The target is restriction endonuclease subunit S from Escherichia coli: MSWPMVSIESVAKVITGKTPPKADPNCFGGNIPFITPSELTDSDYLLKPETTLTEKGLATTKLIPKNSILVCCVGSLGKMAIADLPVATNQQINSVIFDDDKIYYRFGFYALKLLKNDLKKIAPSTT

The starting design is a 65-residue minibinder: MKYKIHIKFKDNATQEEIDAIREFGELYGIIKNGEPVEIDEKRLEKAMLNLSLFKDKLELEVEEV

The site is largely aromatic and aliphatic. A target helix presents F107, Y110, A111 and L114, while nearby loops add K102, I103, Y104, W3 and P4. The binder covers this surface mainly with two helices. Every structure and binding outcome here comes from computation, and none has been measured. Each mutant is built on, and compared with, the best design so far, called the reference.

The first mutant, M48K/N50E, is a predicted regression from the starting design. On the binder's second helix, M48 lies against target M1, W3 and P4, while N50 hydrogen-bonds to the backbone of target K102 and Y104 and touches I103 and F107. With both positions charged, the binder cannot be placed reliably, and either substitution could be responsible.

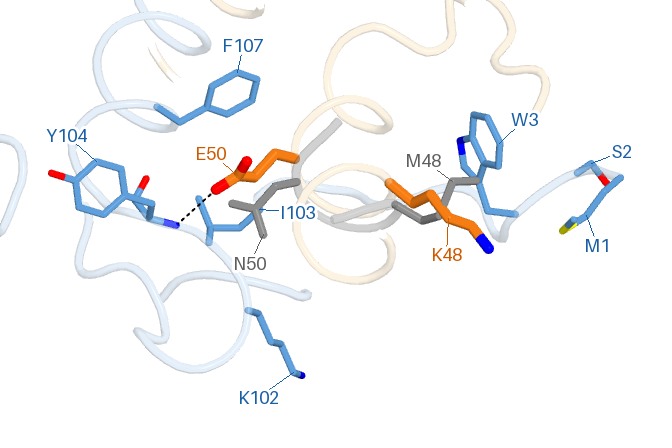
M48K/N50E near target W3, K102 and Y104, with old side chains in gray, new ones in orange and target residues in blue. Dashes in these pictures mark polar contacts in a single prediction; only those that persist from model to model count as bonds in the text.

For predicted binding, N50F is very harmful. No convincing bound arrangement emerges. Phenylalanine cannot reproduce the amide's hydrogen bonds to the target backbone, and its ring may also be too large for the space.

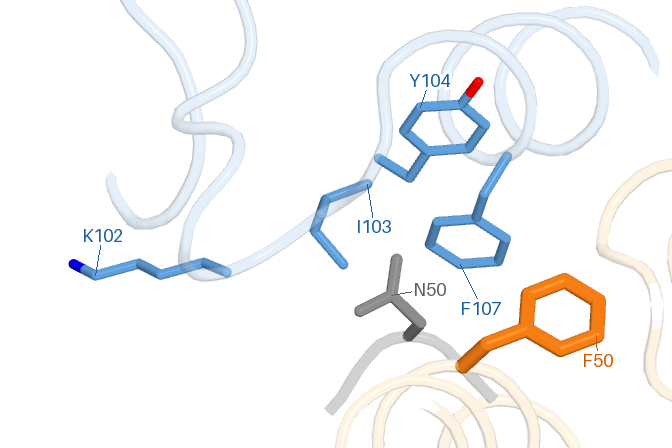
N50F beside target K102, I103, Y104 and F107.

E16P seems not to matter for modelled binding, and the reference stays. On the binder's first helix, a salt bridge to target K113 gives way to a glancing contact with Y110, suggesting that the charge pair contributes little.

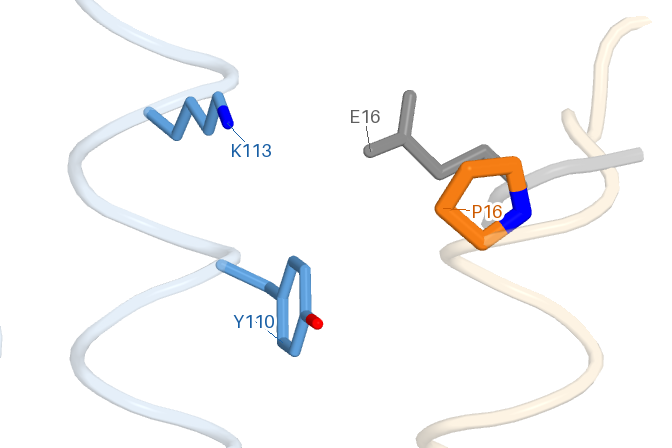
E16P with target Y110 and K113.

With L49D, the binder's predicted affinity falls. This second-helix leucine rests against target V6, K102 and I103. Aspartate probably pays to shed water in such a spot, though the mutant's placement is too uncertain to show its contacts.

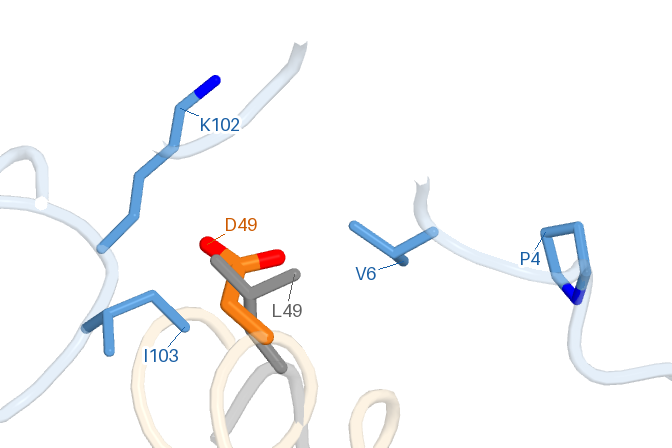
L49D near target P4, V6, K102 and I103.

Binding under S52Y is predicted to be impaired. The small serine on the second helix fits against target W3 and P4. Tyrosine may crowd them, but there is no dependable model of that complex.

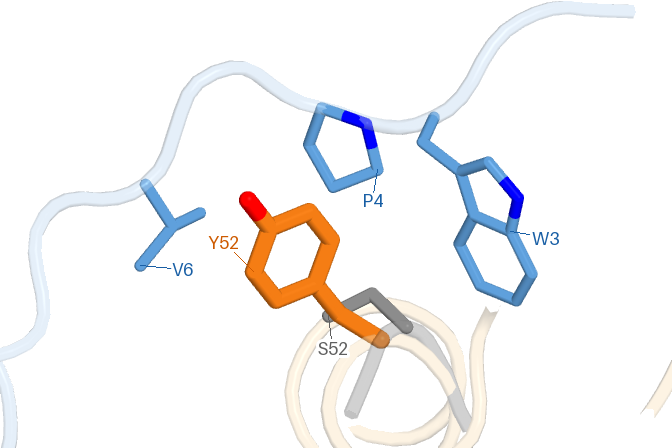
S52Y beside target W3, P4 and V6.

The I21V/V62A mutant gains predicted affinity and becomes the reference. Both shortened side chains keep their partners: target F107 for position 21 on the first helix, and target M1 for position 62 on the second strand. Elsewhere, binder E16 reaches target L114, binder F54 exchanges target Y110 for A111 and L115, and binder L49 loses target I103. The interface appears to settle differently, and neither substitution can be credited alone.

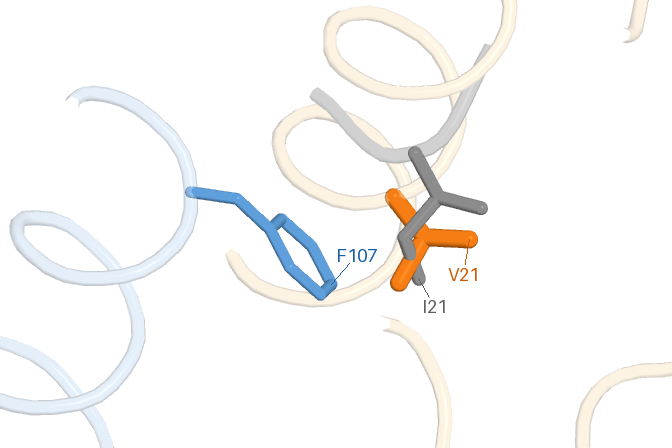
I21V next to target F107.

F24V is a large predicted improvement on the reference and is carried forward. On the first helix, phenylalanine touches target Y104 and F107, whereas valine reaches R106 and Y110 as well. Binder Y28 now meets target Y104 and F107, and binder F54 regains target Y110. In exchange, binder V21 and L27 leave target F107 and Y104 respectively, and binder E23 loses a salt bridge to target R106. The smaller side chain plausibly lets the helix sit more snugly against the aromatic surface.

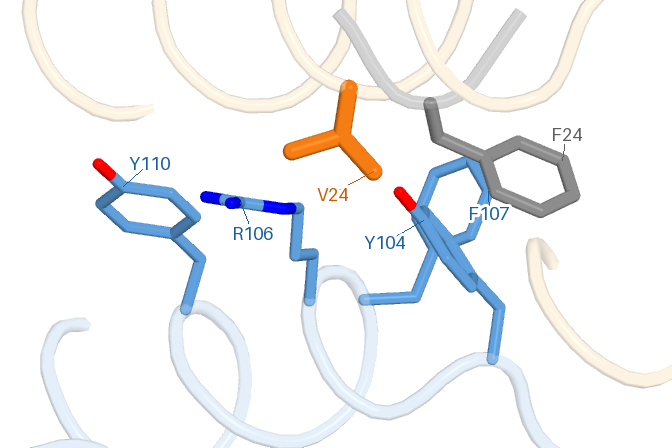
F24V among target Y104, R106, F107 and Y110.

For computed binding, L58N is very harmful. At this point neither leucine nor asparagine at this second-strand position holds a lasting contact with the target, so contacts do not explain the loss. The leucine may support the binder's own fold.

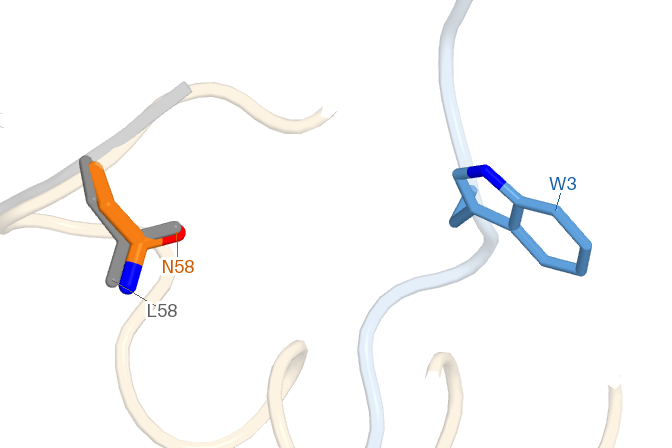
L58N shown with target W3.

A20N seems to help predicted binding and joins the reference. Both side chains lie against target Y110 from the first helix. The longer amide may fit the tyrosine better, but no new hydrogen bond appears and the cause remains open.

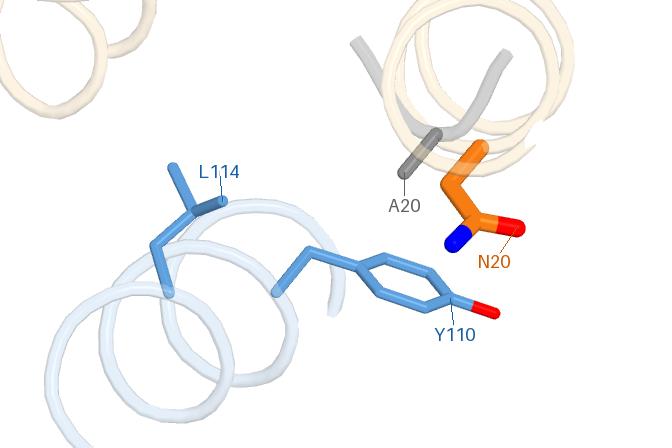
A20N near target Y110 and L114.

When the binder takes Y28Q, its expected affinity falls. The first-helix tyrosine spans target Y104 and F107, while glutamine keeps only Y104. Binder K46 gains a hydrogen bond to the backbone of target D100, and binder M48 picks up target W3, but these apparently do not make up for the lost ring.

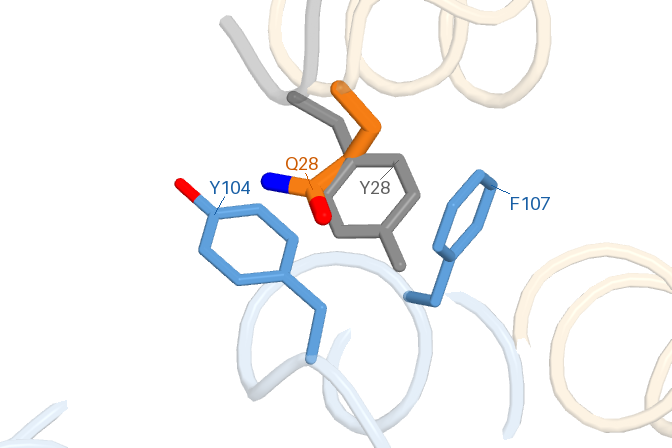
Y28Q beside target Y104 and F107.

Modelled binding under Y28L is severely impaired. Leucine still touches target Y104 and F107. Binder E23 even adds a salt bridge to target R106 and a hydrogen bond to Y110, and binder L51 meets target W3. The contacts alone do not account for the drop. Together with Y28Q, it suggests that this position needs tyrosine's flat ring or its hydroxyl, beyond simple hydrophobicity.

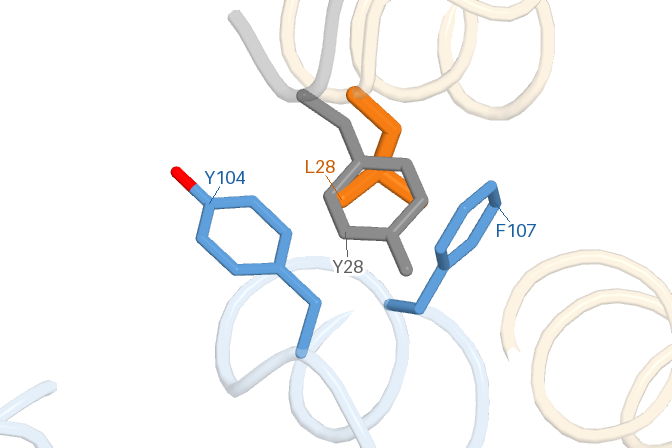
Y28L beside target Y104 and F107.

The F54W mutant loses a great deal of predicted affinity. From the second helix, phenylalanine touches target F107, Y110, A111 and L114. Tryptophan keeps the others but loses F107, so the larger ring probably fits this patch less well.

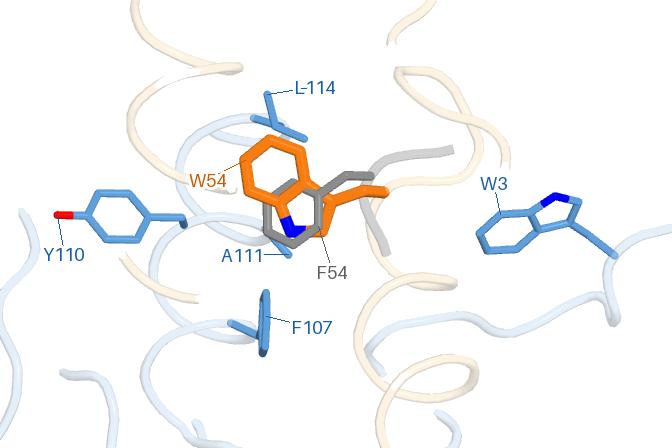
F54W among target F107, Y110, A111 and L114.

L53E is a steep predicted regression from the reference. The leucine, also on the second helix, sits against target I103 and A111, and the mutant has no well-defined docking position. Burying a carboxylate against these nonpolar residues is likely to be costly.

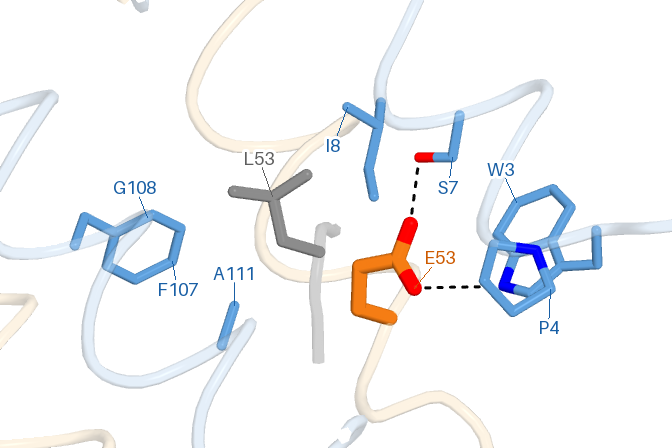
L53E near target I8, F107, G108 and A111.

For binding to the target, N50L/L53D is predicted to be very harmful. It removes the amide that bonds to the target backbone and puts a charge where leucine meets target I103 and A111. The resulting complex is uncertain, and the two effects cannot be separated.

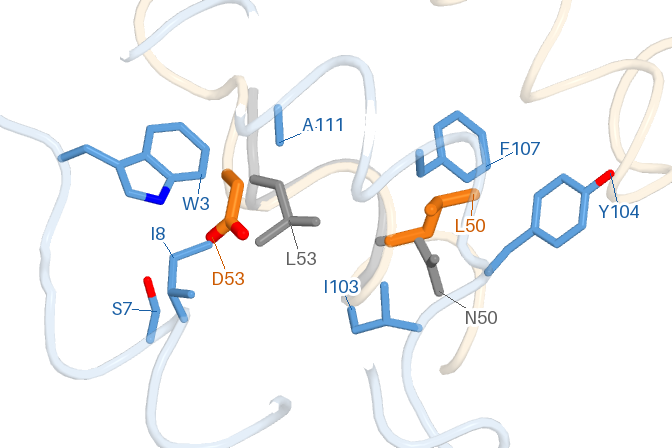
N50L/L53D overlaid on the reference pose, near target I103, Y104, F107 and A111.

L53R/D56L seems to hurt computed binding badly, leaving no trustworthy placement. Binder D56 lies in a loop with no stable target partner, so suspicion falls on the loss of leucine's packing against target I103 and A111, although D56L may contribute.

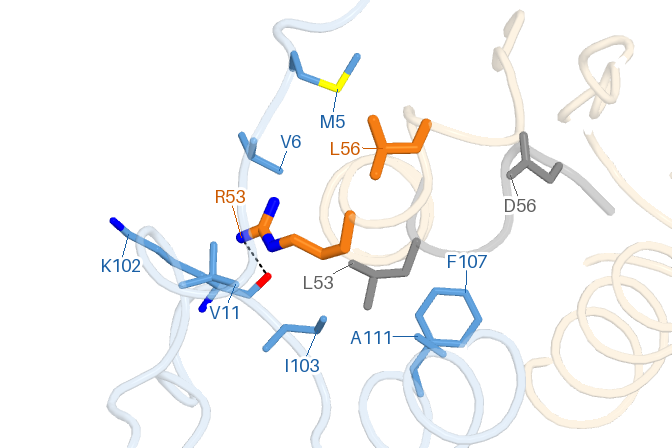
L53R/D56L near target V6, I103, F107 and A111.

With E23M/L53R, predicted affinity falls sharply, and the binding mode is again unresolved. In the reference, E23 on the binder's first helix only grazes target Y110. Arginine is not tested alone, but every mutant with a charge of either sign at binder position 53 fares far worse, consistent with a need for a nonpolar side chain.

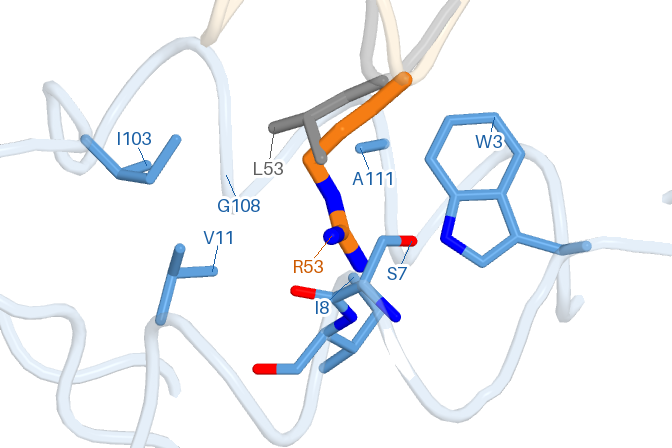
L53R overlaid on the reference pose, near target I8, I103, G108 and A111.

Predicted binding under K55R is preserved, and the substitution is not adopted. The lysine, in a binder loop, brushes target W3 and P4. Arginine lies against target W3 and M5 and hydrogen-bonds to the backbone of V6, yet these added contacts bring no clear benefit.

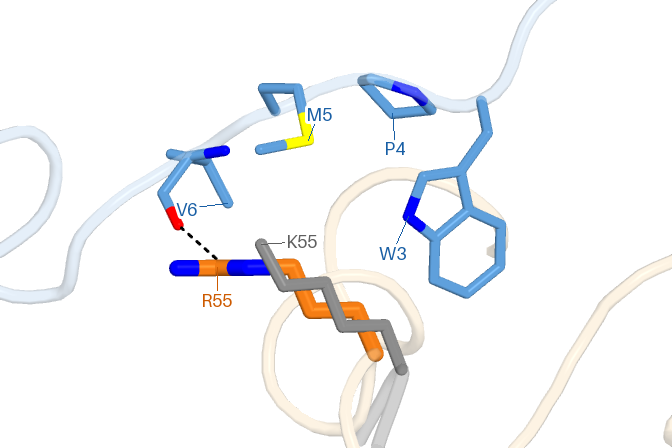
K55R with target W3, P4, M5 and V6.

The best design overall is A20N/I21V/F24V/V62A, predicted to bind far better than the start: MKYKIHIKFKDNATQEEIDNVREVGELYGIIKNGEPVEIDEKRLEKAMLNLSLFKDKLELEAEEV

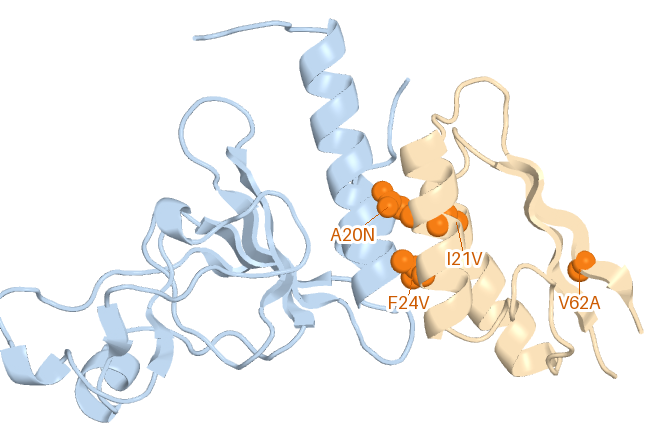
The final complex, with the target in pale blue, the binder in pale orange and the substituted side chains as orange spheres.

The predictions favor a binder whose two helices closely cover the surface around target F107. On the first helix, they favor a compact valine at 24, a tyrosine at 28 across target Y104 and F107, and asparagine over alanine at 20 beside target Y110. On the second, they favor an asparagine at 50 to bond with the backbone of target K102 and Y104, leucines at 49 and 53 against target I103 and its surroundings, and a phenylalanine at 54 along the target helix. They argue against charges at binder positions 49, 50 and 53, and against added bulk at 50, 52 and 54. Binder L58 is also best kept, even without a steady contact. Snug nonpolar packing and the backbone hydrogen bonds at the center appear to count for more than extra polar contacts at the edges.